# A nanobody against an actinomycete thioredoxin family protein

The target is a thioredoxin family protein from Actinomycetes, or possibly one domain of it.

Target sequence: MRVELLVVPDCVNEDGALRLLRSSLDEVGLGKVSVNVVVIDSQSAAERHRFVGSPTILIDGVDPFAVTDAVPALACRMYPGGQGVPDGRELRHALKRAAAANHG

The binder is a 122-residue nanobody (VHH), numbered sequentially along the chain rather than by an antibody scheme.

Starting design: QVQLQESGGGLVQPGGSLRLSCAASGFSISNYNMSWVRQAPGEGREWVSSISPDGKERYYDDSVKGRFTIARDNVKNTLYLLMDSLKSDDTAVYYCTTIMPLPGQPFLTNVWGQGTQVTVSS

The two are predicted to dock like this:
């Protein structure tokens, strides 16, 4: 399993997102999975990653909180509930689904 | 009802200036990143600029950097794009947009305005 955290430079939510990812991985029994931080500092990088805002979490290259009809952009990202990071329960569900797919 | 309405477009000569406005209703922009996206006839959508909820982080496509300024007035619930040194390549329909959850929907989506036409020609 590959877990990536995509952020713009100096993202105020980077530390919160890292802590959420680390605790979520530990709770679902994936404590050995490392989180790779990728800095998105240009529009061309945003387009290549289909990056719609900071922070974005990819699990095996897939954004579990995908945005319909999105245009890649250097931007801040808001999650449901008006938060700068996703809901921990939804993130753990996504991690469990990805782990199950690897055994399928 | 969530709505975005752009205005301020028009016909302008190269080197001219325009100020676009985007009035939001049905939600407060103060909680959301706001963006400008443009589309010329027969082309795909092109991101232009974004601004963070508090206005402290502003981002621009390289083609407009130094010429365009994004701004917001959270009290008036309005987004702006100040365009200087306009070129023919800036001719497009300009949309304001934001990514937000809609009531009753399990996912995030872009909410779009109807757009305002900017035409730069001699």
């Amino acid at each position: 399993m590959r877990v990536e955290l995509l952020v713009v430079p100096d993202c105020v939510n980077e530390d919160g997102a890292l802590r959420l990812l680390r605790s979520s991985l530990d709770e679902v029994g994936l404590g050995k999975v490392s989180v790779n931080v990728v800095v998105i500092d240009s529009q061309s990088a945003a387009e290549r990653h289909r990056f719609v805002g900071s922070p974005t979490i990819l699990i095996d290259g897939v954004d579990p909180f995908a945005v319909t009809d999105a245009v890649p952009a250097l931007a801040c990202r808001m999650y449901p509930g008006g938060q700068g990071v996703p809901d921990g329960r939804e993130l753990r569900h996504a991690l469990k689904r990805a782990a199950a797919a690897n055994h399928g | 009802q969530v709505q975005l309405q752009e205005s301020g477009g028009g016909l302008v000569q190269p080197g001219g200036s325009l100020r676009l406005s985007c009035a939001a209703s049905g939600f407060s922009i103060s909680n959301y990143n706001m963006s400008w996206v443009r589309q010329a006839p027969g082309e795909g959508r092109e991101w232009v600029s974004s601004i963070s909820p508090d206005g402290k982080e502003r981002y621009y496509d390289d083609s407009v950097k130094g010429r365009f300024t994004i701004a917001r007035d959270n009290v008036k619930n309005t987004l702006y794009l100040l365009m200087d040194s306009l070129k023919s390549d800036d001719t497009a329909v300009y949309y304001c947009t934001t990514i937000m959850p809609l009531p009753g929907q399990p996912f995030l989506t872009n909410v779009w305005g109807q757009g305002t036409q900017v035409t730069v020609s001699s």

The site is mostly a long loop, target Pro64 to Pro80, which offers hydrophobic side chains, accessible backbone and the acidic Asp69. All structures and effects described here come from computation, not experiment. Each step makes one or two substitutions in the running best, and they carry forward only if the variant improves on it.

## CDR1 and its neighbors

Step 1 makes N31Q and I99Y. Binder Asn31 grazes target Met78, while Ile99 in CDR3 rests against target Val52 and Val67. This variant, set against the starting design, is a weaker predicted binder. It has no reliable bound structure to explain why, though tyrosine may be too bulky beside the two valines.

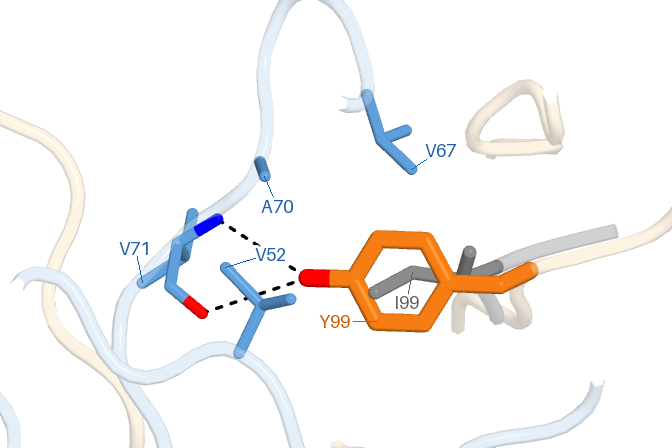
I99Y near target Val52, Val67, Ala70 and Val71, with the old side chain gray, the new one orange and target residues blue. In every panel, a dashed line is a polar contact in that particular model; the text counts only contacts that most of the models share.

Step 2 makes N33E. Binder Asn33 lies against target Cys76 and hydrogen-bonds to its backbone. The substitution is worth a look, because it greatly impairs predicted binding. The new contacts are uncertain, but glutamate is longer, charged and unable to donate a hydrogen bond, so it probably suits this close backbone contact poorly.

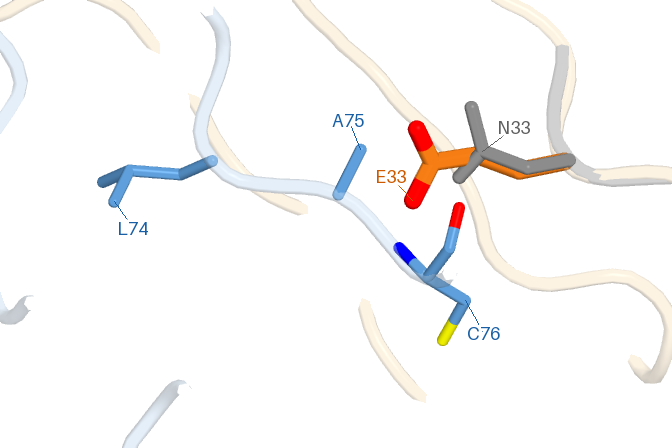
N33E, overlaid on the earlier pose, beside target Leu74, Ala75 and Cys76.

Step 3 pairs N33I with S52V in CDR2, replacing two residues that touch target Cys76. As a result, predicted affinity is lost. The variant cannot be placed with confidence. Isoleucine cannot make the side-chain hydrogen bond of Asn33, and a branched valine may crowd the cysteine, so either could be responsible.

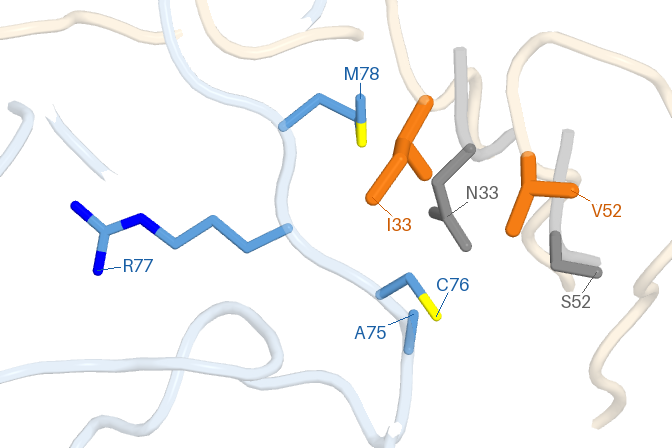
N33I and S52V beside target Ala75, Cys76, Arg77 and Met78.

## CDR2 and CDR3 along the target loop

Step 4 makes Y59D and T109L. Binder Tyr59 covers target Leu74 and Ala75, and binder Thr109 hydrogen-bonds to target Thr68. The variant, set against the running best, is a far weaker predicted binder. Its geometry is unresolved, but the pair plausibly costs twice, placing a charge by a hydrophobic patch and removing a bonding hydroxyl.

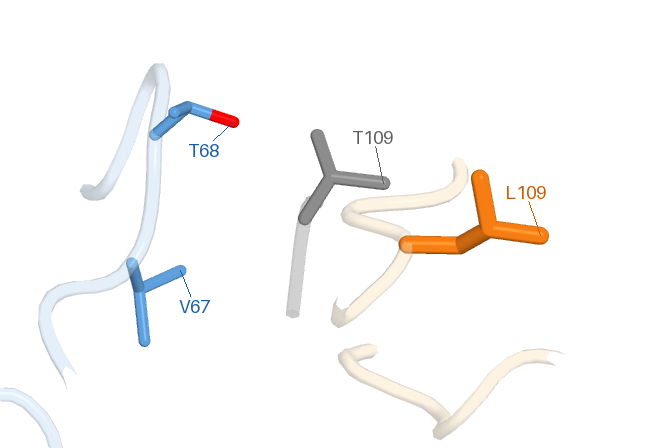
T109L, overlaid on the earlier pose, beside target Val67 and Thr68.

Step 5 makes N110E, where binder Asn110 sits against target Asp69. This single change impairs computed binding. No dependable structure emerges, although repulsion between the new carboxylate and Asp69 is a reasonable inference, as is a lack of room for the longer side chain.

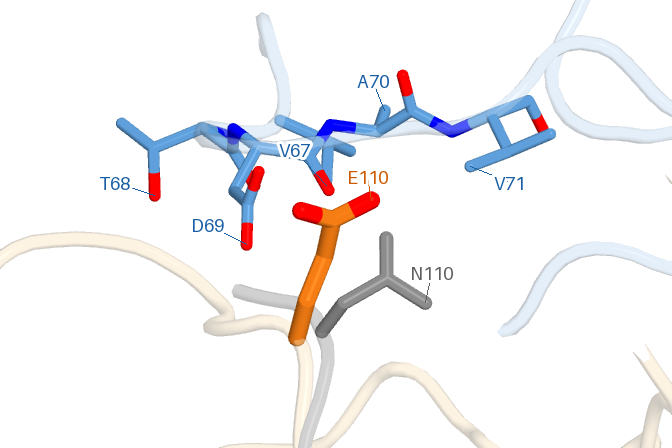
N110E, overlaid on the earlier pose, along target Val67 to Val71.

Step 6 makes P101R and L108R. Binder Pro101 brushes target Pro80, while binder Leu108 contacts target Val67 and Pro80 and shares a backbone hydrogen bond with target Thr68. With the two arginines, predicted affinity is lost. Where they would settle is unclear, but long, charged side chains seem a poor match for this nonpolar surface.

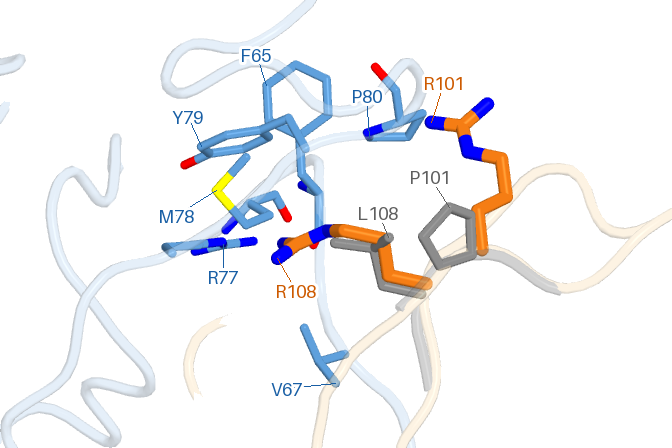
L108R and P101R, overlaid on the earlier pose, near target Phe65, Val67 and Arg77 to Pro80.

Step 7 makes E57R and L108F. Binder Glu57 has no consistent partner, and Leu108 lies on target Val67 and Pro80. The variant, set against the running best, is a stronger predicted binder, and both substitutions carry forward. Phe108 keeps the leucine's contacts, reaches target Phe65 and Tyr79, and adds hydrogen bonds from its backbone to target Ala66 and Thr68. Arg57 meets target Asp10 and bonds to its backbone. The ring probably fills the hydrophobic patch more fully, though this step cannot divide the credit.

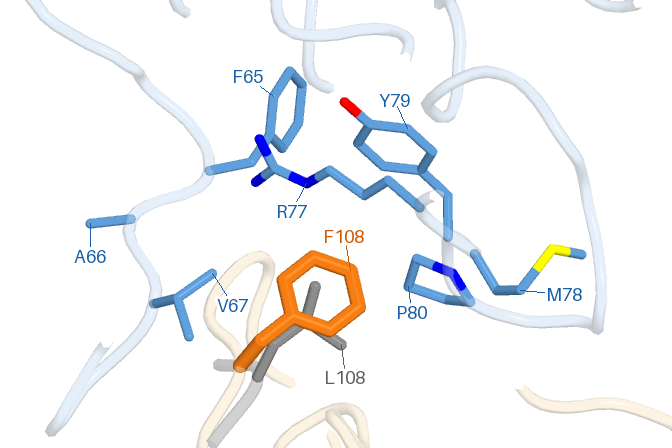
L108F among target Phe65, Ala66, Val67, Tyr79 and Pro80.

Step 8 makes P106F, where binder Pro106 touches target Phe65 and Glu90. It is worth a look, because it hardly moves predicted binding, and proline stays. Phe106 contacts Glu90 but not Phe65, suggesting that the larger ring finds no extra hydrophobic surface to cover.

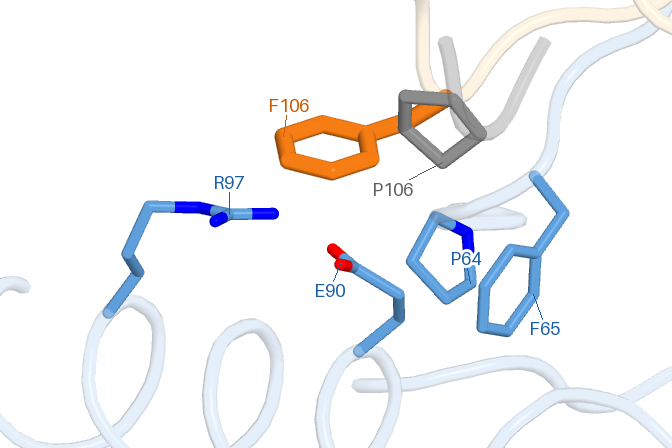
P106F near target Pro64, Phe65, Glu90 and Arg97.

Step 9 makes S50R and S52K. Binder Ser50 hydrogen-bonds to the backbone of target Leu74 and touches Ala75, while binder Ser52 meets target Cys76. As a result of the pair, a great deal of predicted affinity is lost. No trustworthy complex is obtained. The serines probably sit where the two proteins approach too closely to admit long, charged replacements.

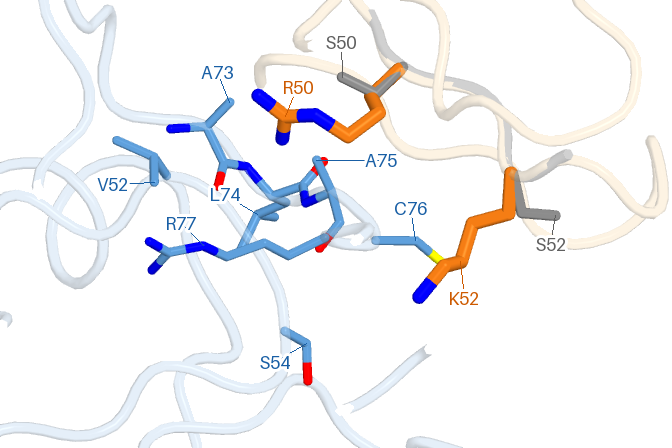
S50R and S52K, overlaid on the earlier pose, near target Val52, Ser54 and Ala73 to Arg77.

## CDR3 and CDR1 near target Ala66 and Met78

Step 10 makes F107L and T109S. In the running best, Phe107 rests on target Ala66, and Thr109 only skims target Val67 and Thr68. The variant is a roughly equivalent predicted binder and is not kept. Ser109 hydrogen-bonds to Thr68, while Leu107 scarcely reaches Ala66, so a small gain and a small loss may cancel.

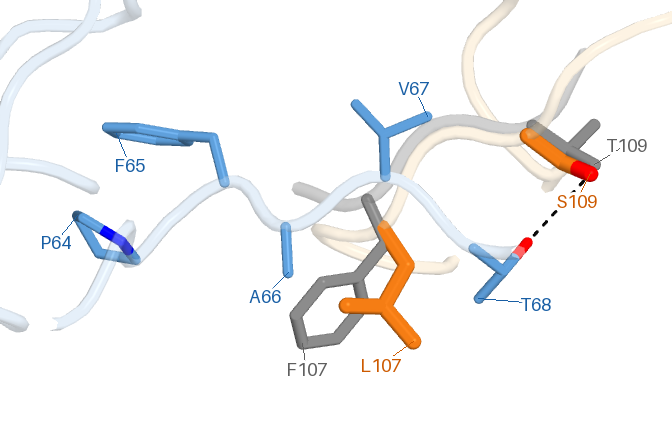
T109S and F107L along target Pro64 to Thr68.

Step 11 combines Y32F with F107L. Binder Tyr32 lightly touches target Met78, and Phe107 rests on target Ala66. The pair improves predicted binding, and both carry forward. Phe32 and Leu107 make much the same contacts as their predecessors. Elsewhere, binder Thr109 regains its hydrogen bond to target Thr68, and Arg57 stops packing against target Asp10. These contacts do not clearly explain the gain, and neither substitution can claim it alone.

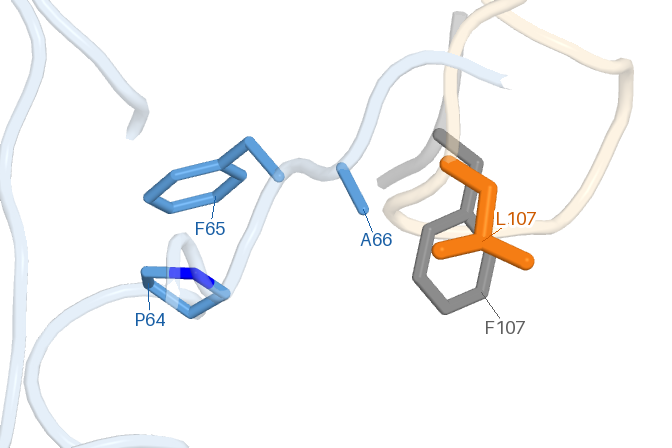
F107L beside target Pro64, Phe65 and Ala66.

## Around target Val52 and Cys76

Step 12 makes I99D and P101M. Binder Ile99 contacts target Val52 and Val67, and Pro101 now sits against target Pro80. As a result of these substitutions, predicted affinity falls sharply. The binding arrangement is uncertain. Burying aspartate against two valines would be costly, and removing proline may also loosen CDR3.

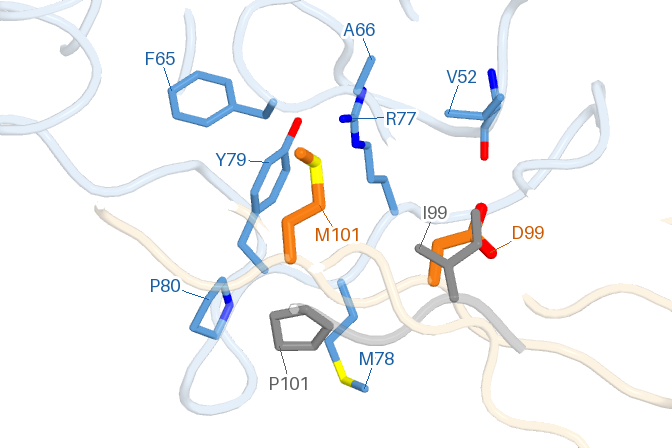
I99D and P101M near target Val52, Phe65, Ala66 and Arg77 to Pro80.

Step 13 makes N33S and I99L, replacing the asparagine bonded to target Cys76 and the isoleucine on target Val52 and Val67. The variant, set against the running best, is a weaker predicted binder. Ser33 keeps the hydrogen bond but loses the packing, and Leu99 retains only Val52. Binder Phe108 gains target Met78, but Phe108 and Thr109 lose part of their hydrogen bonding to target Ala66 and Thr68. Shape appears to matter here even when the chemistry is conserved.

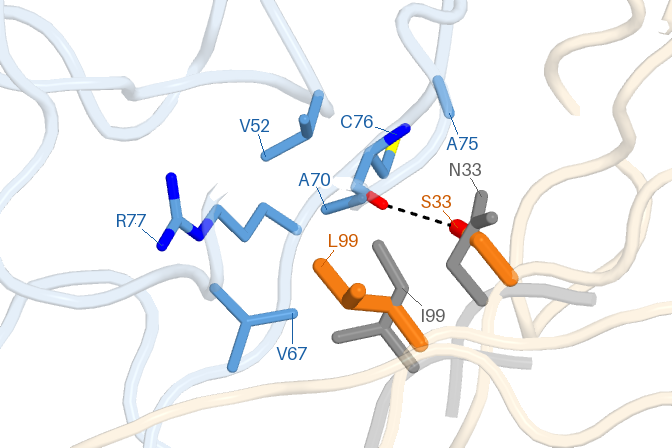
I99L and N33S near target Val52, Val67, Ala70 and Cys76.

Step 14 makes N33M and R58T. Binder Asn33 bonds to target Cys76, whereas binder Arg58 has no lasting target contact. The pair deserves a look, because it severely impairs predicted binding. There is no reliable structure to inspect. Losing the compact, polar fit of asparagine would agree with the other results at position 33, although an indirect effect of R58T is possible.

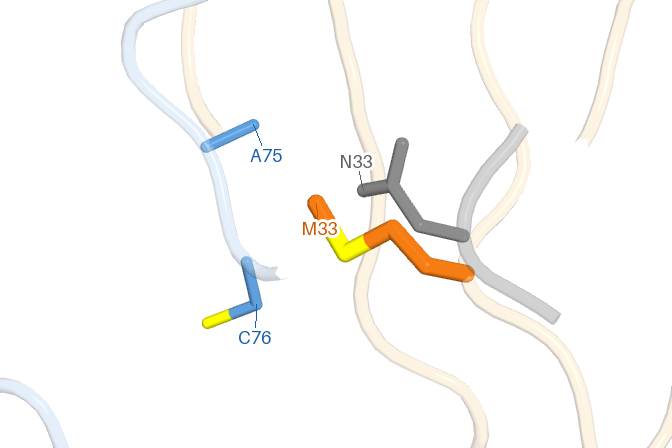
N33M beside target Ala75 and Cys76.

Step 15 makes F32Y and S50A. Binder Phe32 grazes target Met78, and Ser50 touches target Ala75 and bonds to the Leu74 backbone. As a result, much predicted affinity is lost. The variant's contacts cannot be assigned. Alanine lacks the serine's bonding hydroxyl, which suggests that small size alone is not enough, but the return to Tyr32 may contribute too.

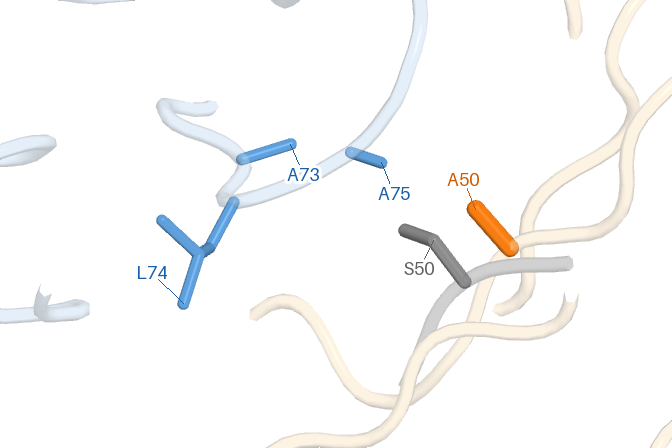
S50A beside target Ala73, Leu74 and Ala75.

## The CDR3 backbone beside target Thr68

Step 16 makes F108L, restoring the starting residue. Binder Phe108 contacts target Phe65, Val67, Tyr79 and Pro80, and its backbone bonds to target Ala66 and Thr68. The variant, set against the running best, is a weaker predicted binder. Leu108 gives up Phe65, Tyr79, the bond to Ala66 and part of the bonding to Thr68, although binder Asn110 regains contact with target Asp69. This isolates a benefit of phenylalanine, probably its broader coverage of the patch.

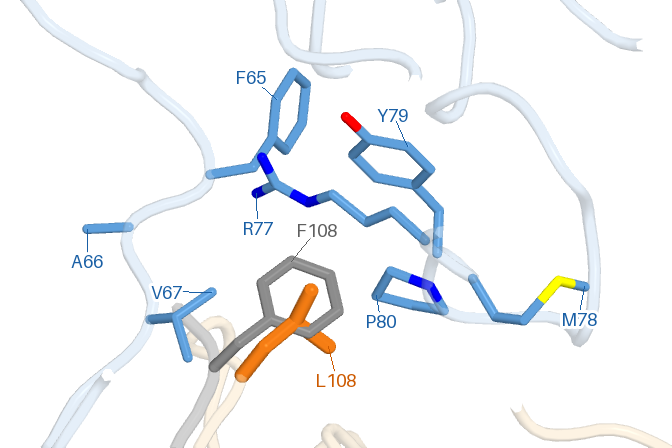
F108L among target Phe65, Ala66, Val67, Tyr79 and Pro80.

Step 17 makes N110G. Binder Asn110 has only glancing contacts along target Val67 to Val71. The substitution is worth a look, because it improves predicted binding, and it is kept. Gly110 forms a backbone-to-backbone hydrogen bond with target Thr68. Binder Ile99 gains target Ala70, and framework Trp112 settles against target Asp69 and bonds to its backbone. Removing the side chain probably lets the chains draw closer, which also fits the loss with the longer glutamate.

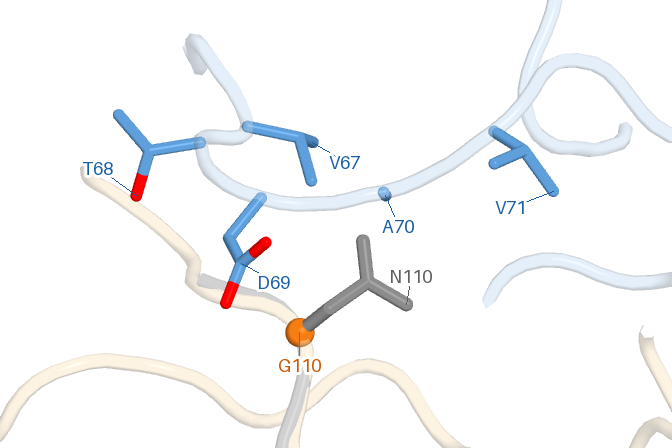
N110G along target Val67 to Val71.

## The whole interface

The overall best design carries Y32F, E57R, F107L, L108F and N110G. It is predicted to bind far better than the starting design, and its modelled interface is moderately confident.

Final design: QVQLQESGGGLVQPGGSLRLSCAASGFSISNFNMSWVRQAPGEGREWVSSISPDGKRRYYDDSVKGRFTIARDNVKNTLYLLMDSLKSDDTAVYYCTTIMPLPGQPLFTGVWGQGTQVTVSS

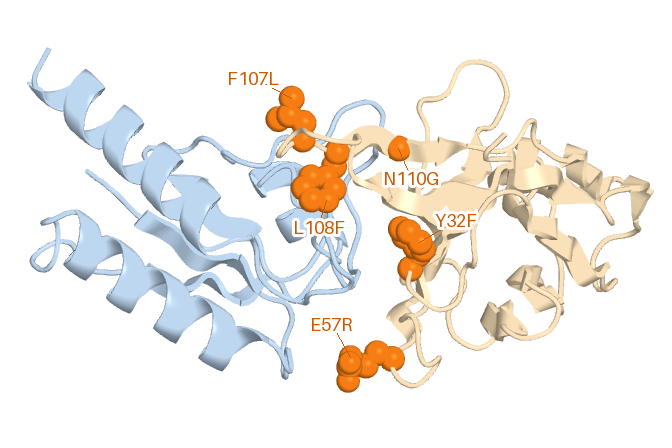
The final complex, with the target pale blue, the binder pale orange and side chains that differ from the start as orange spheres.

## What the target wants from a binder

The predictions favor a CDR3 that follows the backbone of target Ala66 to Asp69 while covering the hydrophobic surface nearby. The clearest evidence is for an aromatic Phe108 against target Phe65, Val67, Tyr79 and Pro80, and for glycine at binder position 110. Branched, nonpolar Ile99 appears to suit target Val52, Val67 and Ala70, and a hydroxyl at binder position 109 can bond to target Thr68.

Along target Leu74 to Cys76, they favor compact polar residues, Asn33, Ser50 and Ser52, flanked by the binder's aromatic Trp47 and Tyr59. Framework Arg45 forms a salt bridge with target Asp69 and joins binder Val37 and Trp112 around target Val71, although no step tests the framework. The individual value of binder Phe32, Arg57 and Leu107 remains unresolved.

The predictions disfavor replacing Asn33, putting glutamate at 110 or returning to leucine at 108. Paired substitutions also argue, less directly, against charge at binder positions 59, 99 and 108, a different shape at 99, long side chains at 50 and 52, and loss of the Ser50 hydroxyl.